# Side-chain swaps in a minibinder against a bacterial sialate O-acetylesterase domain protein

A tryptophan on one strand is the lone aromatic residue in a highly charged site on the target, a bacterial sialate O-acetylesterase domain-containing protein. All structures and binding effects described here were computed, and none was measured.

Target sequence: MLIRTPRTLLFLIALFAAATTGASEPRQNSTHLFILSGQSNMAGLDPSTSFTPTVEAAFGKENVTVVKDAMGGQPIRHWFKNWKPSQGDQPKATGDLYDRLMKKVNAETAGKEFTTVTFVWMQGERDARESHGDVYAASMKGLIEQLASDLGRDDINFVIGRLSDFDLRNAKHPHWTKVREAQVEVATGDSRGAWVDTDDLNDGTNKRGKEVKDDLHYSVSGYKTLGKRFAEKSIELIQQGTQPTAAATPDAQR

Starting binder, 83 residues: MLKFLEEGGEKYENFSFLIKGKKKWRSAMLKVKNGKFVLIALMQNTSEISASSEEEVKKLIKEKASKLKGVDPEDLEVEKIER

Modelled complex:
């Protein structure tokens, strides 16, 4: 005698009492590595004037490690080891400045673990001068991938300084605007990327006490502002990467 | 004509515009995707837009630039940078 009973579906309304926590919750146990590198406009940036104090105020001094290594006048192929010109086989990549950077990174991070790593890059003026703008986006992506691979991570944040308004007519540096475009393309093409404006940083009193206007290098106040902007974008990326995305409802029907 | 960059089978073309103020020079970069303007990069900000003509893009650039502190809207000139 088979009795078929209709299944009554009981709807359990789970009241979730989600305490809405404020966005200001302390970031205890989160640690952050900032790797600053590039050519002359990174070499001229002293992190202690603005970058380091700003990220320390956001995350706490004990949770911040800042490492910088830069060299003026240098093309990206001295960092990116697999760099290729758009045509021919010259010039060659060296990667020697990347090795120098990584020696410093490894020495200053020994015995530490980090919740996040942010790569801050101010470079491209030499590549614009040498007419290598057509490969600059791929070179930047390749350098970021090289760093991610060597650190064993897939979550590198990066902040790129866009070249200034020094040569918007491409008169002195034939690929100035191509490199600027590549920098924004790379930064906006990745959710872990950001860029900063530098068009207002190259007027005023420079580090030698000279007044400059529309210069290749920045004023003293320009470098302080650059460091602040890099720090603010780095903080923004870190906070975006640590916030829960809108949770997708699990597929309970399967 | 700027060089097209391909990603995911879509074509991109970039333009640069010079925005002149009194002593503050800024530039905007625009990305054209499939014949429409879809991105303005200005002052560390990236805004997605939809515009169907260069005239509409120039108006949007001027509008966004006029909101910058220390910029007088009456001083703004928008000039496309030719390559």
């Amino acid at each position: 005698m088979l009795i078929r009973t209709p299944r009554t579906l009981l709807f359990l309304i789970a009241l979730f009492a989600a305490a809405t926590t404020g966005a200001s919750e302390p970031r205890q146990n989160s640690t952050h590595l900032f790797i600053l590198s590039g050519q002359s406009n990174m070499a001229g940036l002293d992190p202690s004037t603005s970058f380091t104090p700003t990220v320390e105020a956001a995350f706490g001094k004990e949770n911040v490690t800042v490492v910088k290594d830069a060299m003026g006048g240098q093309p990206i192929r001295h960092w990116f080891k697999n760099w290729k010109p758009s045509q021919g086989d010259q010039p060659k990549a060296t990667g020697d400045l990347y090795d120098r950077l990584m020696k410093k990174v490894n020495a200053e991070t020994a015995g530490k673990e980090f919740t996040t790593v942010t790569f801050v890059w101010m470079q491209g003026e030499r590549d614009a001068r040498e007419s290598h703008g057509d490969v600059y986006a791929a070179s930047m992506k390749g350098l970021i991938e090289q760093l991610a691979s060597d650190l064993g991570r897939d979550d590198i944040n990066f902040v790129i300084g866009r070249l200034s308004d020094f040569d918007l007519r491409n008169a002195k540096h034939p690929h100035w605007t191509k490199v600027r475009e590549a920098q924004v393309e790379v930064a906006t093409g990745d959710s872990r990327g950001a860029w900063v404006d530098t068009d207002d940083l190259n007027d005023g009193t420079n580090k030698r006490g000279k007044e400059v206007k529309d210069d290749l290098h920045y004023s003293v106040s320009g470098y302080k502002t650059l460091g602040k902007r890099f720090a603010e974008k780095s903080i923004e990326l870190i906070q975006q990467g640590t916030q829960p995305t809108a949770a997708a409802t699990p597929d309970a029907q399967r | 004509m700027l060089k097209f960059l391909e990603e995911g089978g879509e074509k991109y073309e970039n333009f640069s515009f010079l925005i002149k103020g009194k002593k503050k020079w800024r530039s905007a970069m625009l990305k054209v995707k499939n014949g429409k303007f879809v991105l303005i990069a200005l002052m560390q900000n990236t805004s997605e837009i939809s515009a169907s003509s260069e005239e509409e893009v120039k108006k949007l650039i001027k509008e966004k630039a006029s909101k910058l502190k220390g910029v007088d809207p009456e001083d703004l000139e928008v000039e496309k940078i030719e390559r």

The starting binder could not be placed reliably on the target. Each trial swapped binder residues in the best design so far and was compared with that design.

## 1. F15H and R26I

Phe15 and Arg26, in the binder's first and second strands, had no assignable contacts. The pair came out behind in the prediction and was dropped. Placement remained uncertain, leaving no structural explanation.

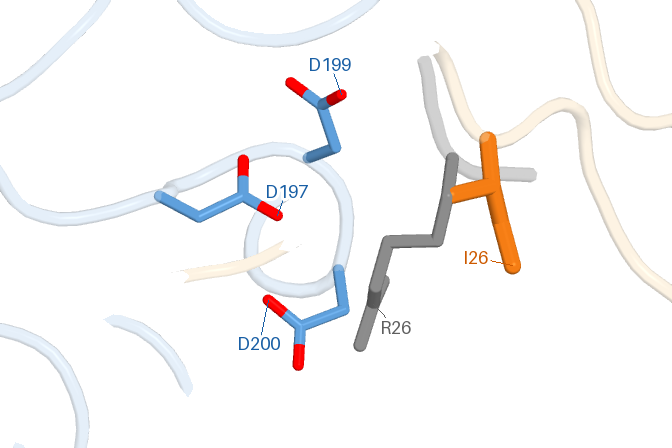
R26I near target Asp197, Asp199 and Asp200, with the old side chain gray, the new one orange and target residues blue. Only one of the repeated predictions is pictured each time, with dashes for its possible hydrogen bonds; the text follows the consensus of the predictions, so the two can differ.

## 2. L2V and R83F

These swaps changed loop residues at opposite ends of the still unplaced binder. Predicted affinity fell. No dependable pose emerged to show why, and the starting design stayed.

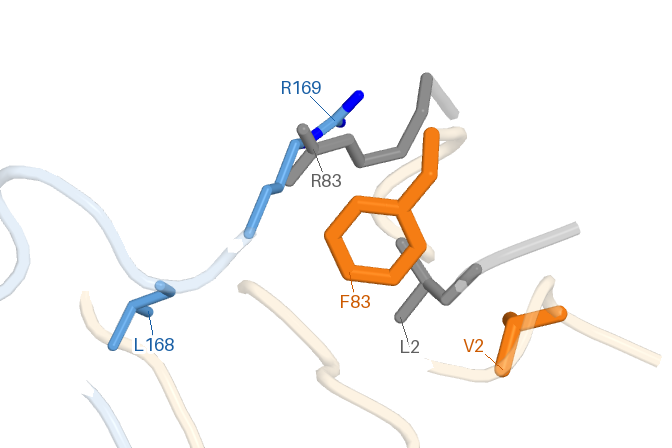
R83F and L2V, with target Leu168 and Arg169 and the old binder laid onto the new pose.

## 3. W25R

The binder's loop residue Trp25, with no known partner, became arginine. The variant was predicted to bind far better and became the best design so far. It now had a well-defined pose, with Arg25 forming salt bridges to target Asp165 and Asp214. A positive charge probably suited this acidic patch better than a bulky, neutral ring.

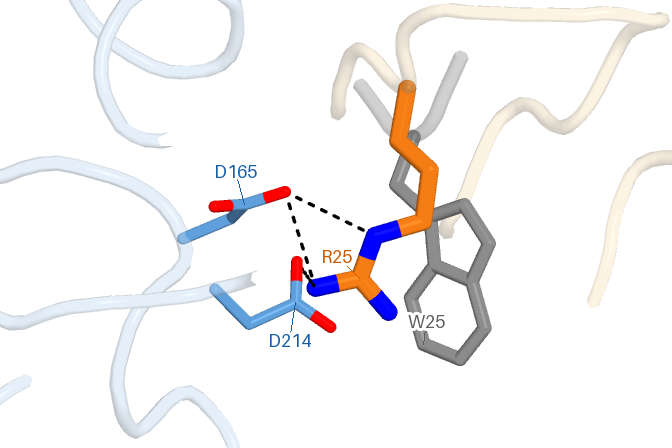
W25R with target Asp165 and Asp214.

## 4. Q44T

Gln44, in a binder loop, lay against target Val196, Asp197 and Lys233 and hydrogen-bonded to the Asp197 backbone. Threonine was predicted to be deleterious and was not kept. It preserved that bond and added a backbone bond to Lys233, so the contacts did not readily explain the decline. Branching next to the backbone may have suited this loop poorly.

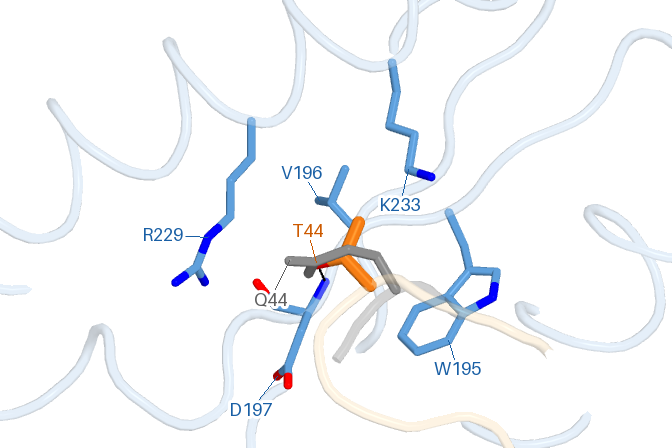
Q44T with target Val196, Asp197 and Lys233.

## 5. M1I

The binder's first residue, Met1, had no lasting contact with the target. With isoleucine there, predicted affinity fell, and the swap was discarded. The pose shifted, but Ile1 also stayed clear of the target, leaving the cause unclear.

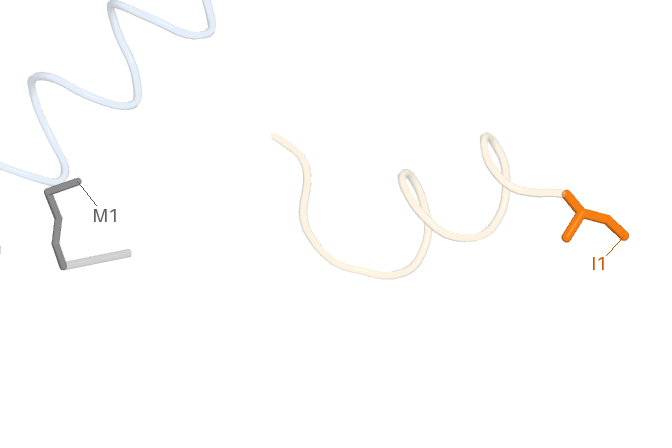
M1I, with the old binder laid onto the new pose and no target residue close enough to draw.

## 6. N14L, Q44S, N45E and K64F

In the binder's strands, Asn14 rested against target Glu181 and Asn45 grazed target Trp195. Binder Gln44 lay along target Val196, Asp197 and Lys233, while helical Lys64 had no regular partner. The set came out ahead in the prediction, and all four swaps were carried forward.

Leu14 made a hydrophobic contact with target Leu168, Glu45 formed a salt bridge with target Lys233, and Ser44 kept the bond to the Asp197 backbone. Phe64 remained outside the interface. Binder Arg25 lost both salt bridges, while neighboring Lys24 gained one to target Asp165. The new hydrophobic and charge pairings plausibly helped, but no single swap could be credited.

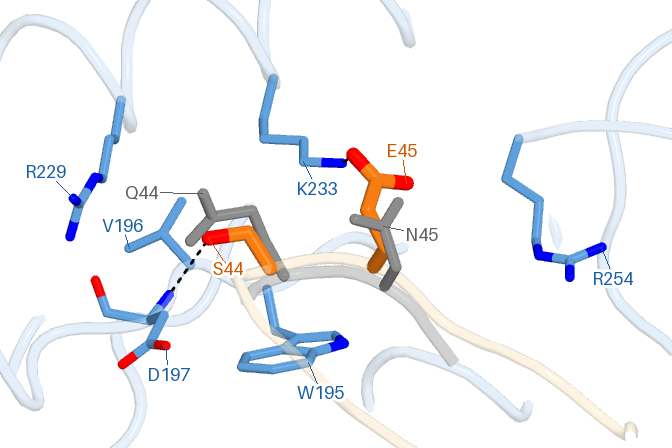
Q44S and N45E with target Trp195, Val196, Asp197 and Lys233.

## 7. L2Y and M29Y

Binder Leu2 had no persistent contact, whereas Met29, in the second strand, nestled against Arg180, Glu181 and Val184 of a target helix. The pair was predicted to be neutral and was not adopted. In a shifted pose, Tyr2 reached target Phe80, and Tyr29 hydrogen-bonded to Arg180 but left Val184. Gains and losses may have cancelled.

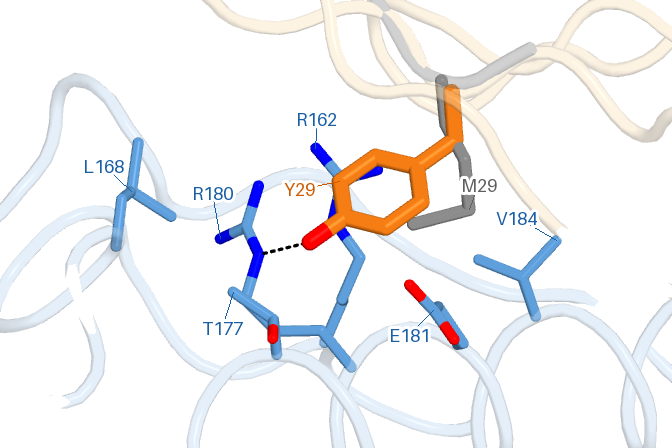
M29Y with target Arg180, Glu181 and Val184.

## 8. F4Y, M29Y, T46E and E48S

Binder Met29 again started against the target helix. Thr46, in the fourth strand, touched target Thr188 and hydrogen-bonded to Trp195, while Phe4 and Glu48 had no consistent partners. Predicted affinity fell sharply, and the set was rejected. The binder could no longer be placed with confidence. Since Tyr29 had been tolerated in trial 7, a longer, charged residue at position 46 was a plausible but unproven cause.

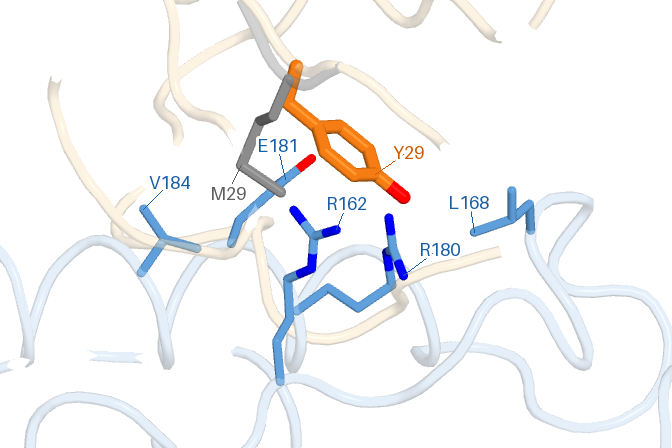
M29Y laid onto the earlier pose, with target Arg180, Glu181 and Val184.

## 9. R25W, M29R, M43Y and R83Y

Binder Arg25 now only brushed target Asp165 and Asp199, and loop residue Met43 skimmed Trp195 and Asp197. Met29 lay on the target helix, where binder Arg83 hydrogen-bonded to Thr177 and formed a salt bridge with Glu181. The variant came out far behind in the prediction and was dropped. It had no reliable pose. Undoing W25R may have been enough, although placing Arg29 beside target Arg180 could also have caused repulsion.

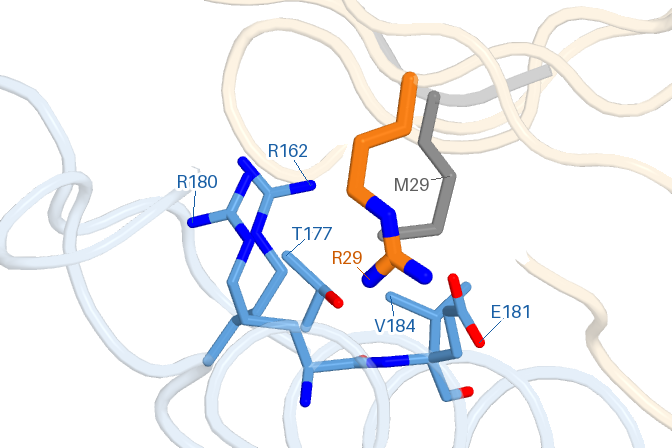
M29R laid onto the earlier pose, with target Arg162, Arg180 and Glu181.

## 10. S27N

Ser27, in the binder's second strand, hydrogen-bonded to target Arg180 and Asp199, and also bonded to Asp199 through its backbone. Asparagine was predicted to bind far worse, so serine stayed. This single swap left the pose undefined, suggesting that the longer amide could not fit the bonding geometry of a small hydroxyl.

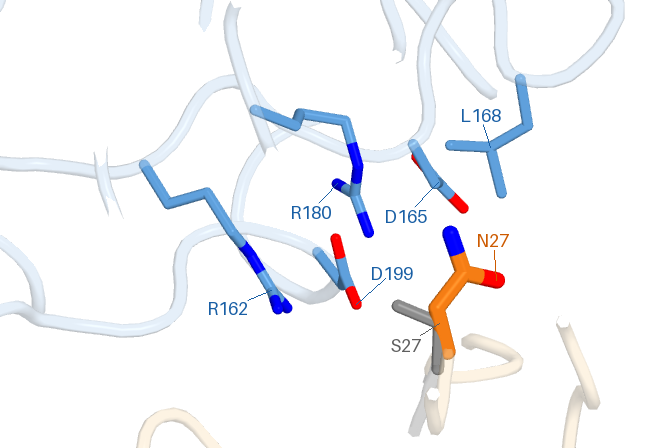
S27N laid onto the earlier pose, with target Arg162, Arg180 and Asp199.

## 11. A41E and S44W

Ala41, in the binder's third strand, sat against target Val184 and Trp195. Binder Ser44 touched target Val196 and hydrogen-bonded to Asp197 and Lys233. The pair was predicted to be strongly deleterious and was discarded. The binder took a different pose, with Glu41 forming a salt bridge to target Arg208 and the Trp44 backbone bonding to target His217. Either larger side chain may have crowded the original site, and burying a charge at position 41 would probably have been costly.

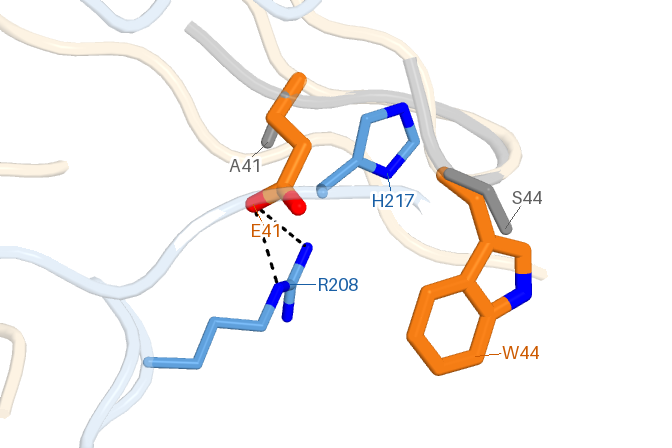
S44W and A41E with target Arg208 and His217, the old binder laid onto the new pose.

## 12. E6L and K36Q

Neither Glu6, in a binder loop, nor Lys36, in its third strand, engaged the target consistently. Predicted affinity rose, and this became the best design so far. The new residues also stayed off the target, but the pose shifted. Binder Lys31 gained a salt bridge to target Glu185, the Met43 backbone bonded to target Asp197, and Met29 traded target Arg180 for Arg162. The benefit was presumably indirect, and could not be assigned to either swap.

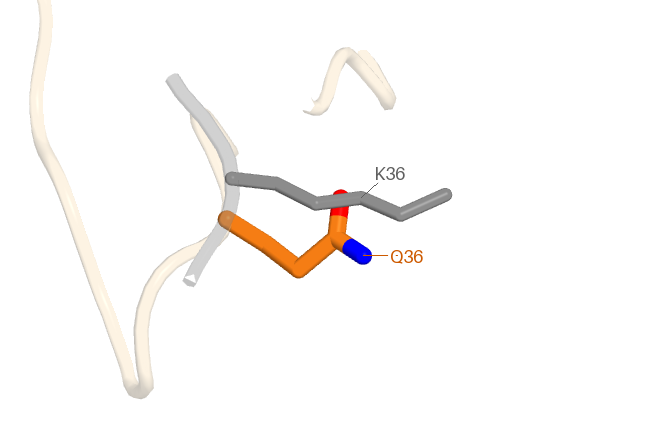
K36Q, with no target residue close enough to draw.

## 13. E48D

Glu48, in the binder's fourth strand, lightly touched target Arg4 and Thr5. Predicted affinity held level with aspartate, which was not retained. The pose shifted and the shorter side chain lost those contacts, suggesting they mattered little.

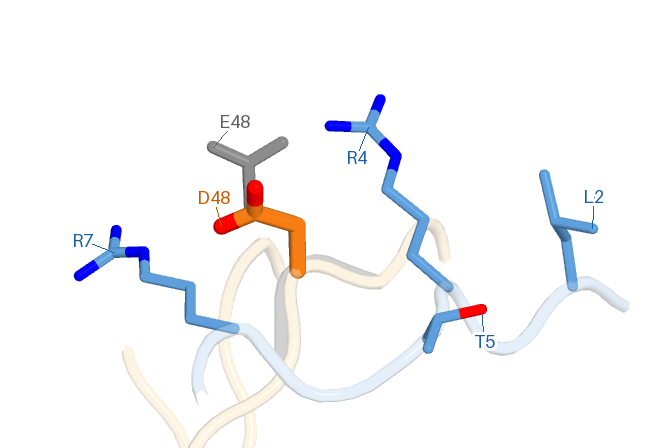
E48D with target Arg4, Thr5 and Arg7.

## 14. M43N and E48P

Binder Met43 bonded to target Asp197 through its backbone, and Glu48 grazed target Arg4 and Thr5. The variant was predicted to bind much worse and was rejected. No trustworthy pose remained. Proline lacks a backbone NH and may have disrupted the fourth strand, though Asn43 could also have contributed.

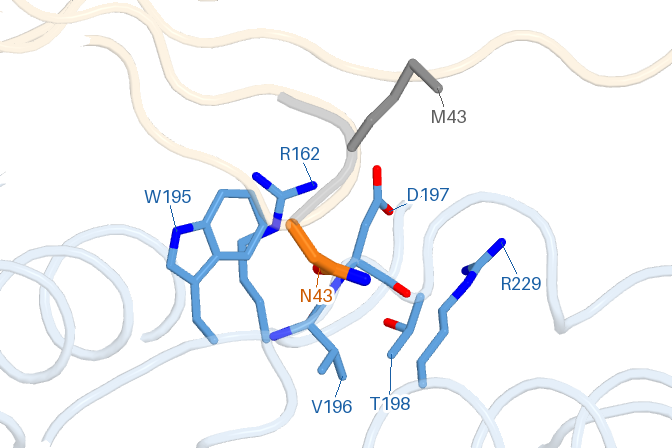
M43N laid onto the earlier pose, with target Trp195, Val196 and Asp197.

## 15. E82D

Glu82, in the binder's terminal loop, made only glancing contact with target Arg169. The swap was predicted to be neutral and was set aside. Despite a shift in pose, Asp82 kept the same charge and marginal contact, which probably explained the tie.

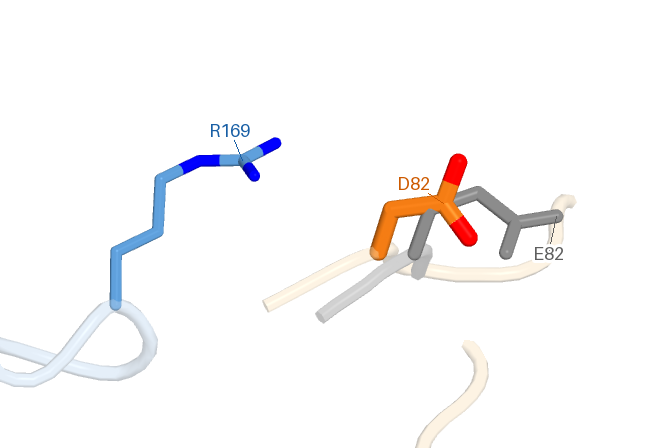
E82D with target Arg169.

## 16. S44G

Binder Ser44 touched target Val196 and hydrogen-bonded to the Asp197 backbone, while its own backbone bonded to target Lys233. Glycine came out level in the prediction, and serine stayed. In a shifted pose, only the Lys233 bond survived at this position, while binder Thr46 gained a bond to target Thr188. The serine side chain thus appeared dispensable.

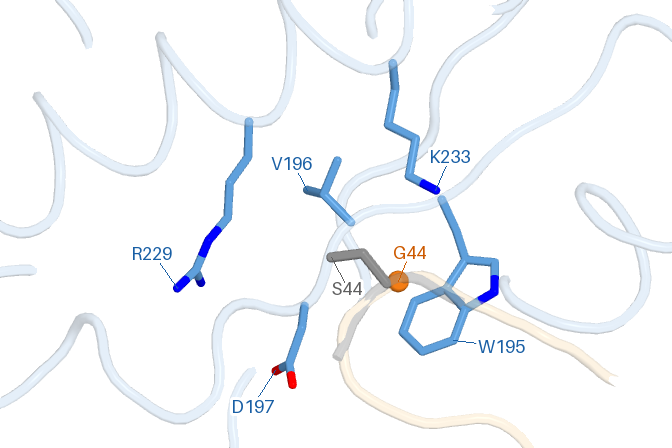
S44G with target Val196, Asp197 and Lys233.

## 17. M43Y and R83L

Binder Met43 supplied a backbone bond to target Asp197, and Arg83 now simply leaned on target Thr177. Predicted affinity was essentially unchanged, and the pair was not kept. Tyr43 and Leu83 preserved both contacts as the pose shifted, probably because neither contact required a particular side chain.

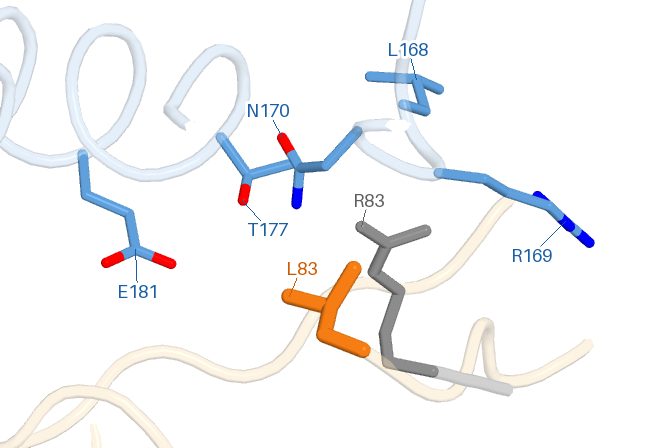
R83L with target Thr177 and Glu181.

## The best design and what the target wants

The design from trial 12 was best overall, with a confidently modelled interface and far better predicted binding than the start. It carried E6L, N14L, W25R, K36Q, Q44S, N45E and K64F.

Final binder: MLKFLLEGGEKYELFSFLIKGKKKRRSAMLKVKNGQFVLIALMSETSEISASSEEEVKKLIKEFASKLKGVDPEDLEVEKIER

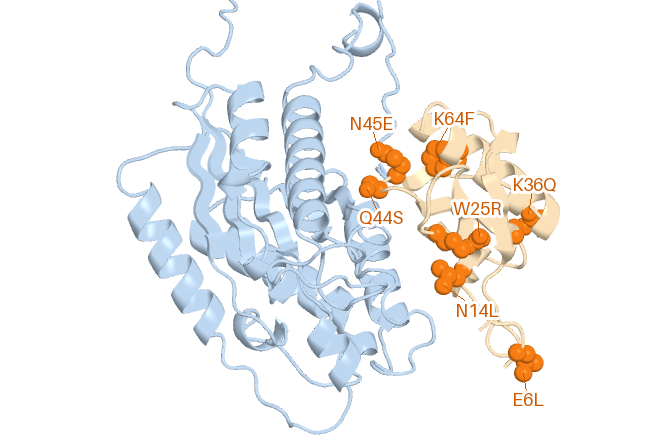
The whole final complex, with the target pale blue, the binder pale orange and side chains that differ from the start as orange spheres.

The predictions favored a positively charged binder segment at positions 24–26, facing the target's acidic loops. Lys24 formed salt bridges with target Asp165, Asp203 and Asp214, and Arg26 with Asp197 and Asp200. Arg25 gave the largest isolated gain, although its own salt bridges did not persist. Next to this segment, the small hydroxyl of binder Ser27 bonded to target Arg162, Arg180 and Asp199.

Binder Tyr12 hydrogen-bonded to target Glu185, with which Lys31 formed a salt bridge. Hydrophobic Leu14 met target Leu168, and Met29 met Arg162, Glu181 and Val184. Around target Trp195, the models favored compact binder residues: Ala41, Thr46 and serine or glycine at 44. They also favored backbone bonds from positions 43 and 44, and an acidic residue at 45 facing target Lys233.

The predictions argued against tryptophan at binder position 25, asparagine at 27 and threonine at 44. Less certainly, because they were tried only in combination, they disfavored acidic residues at 41 and 46, arginine at 29, tryptophan at 44 and proline in the fourth strand.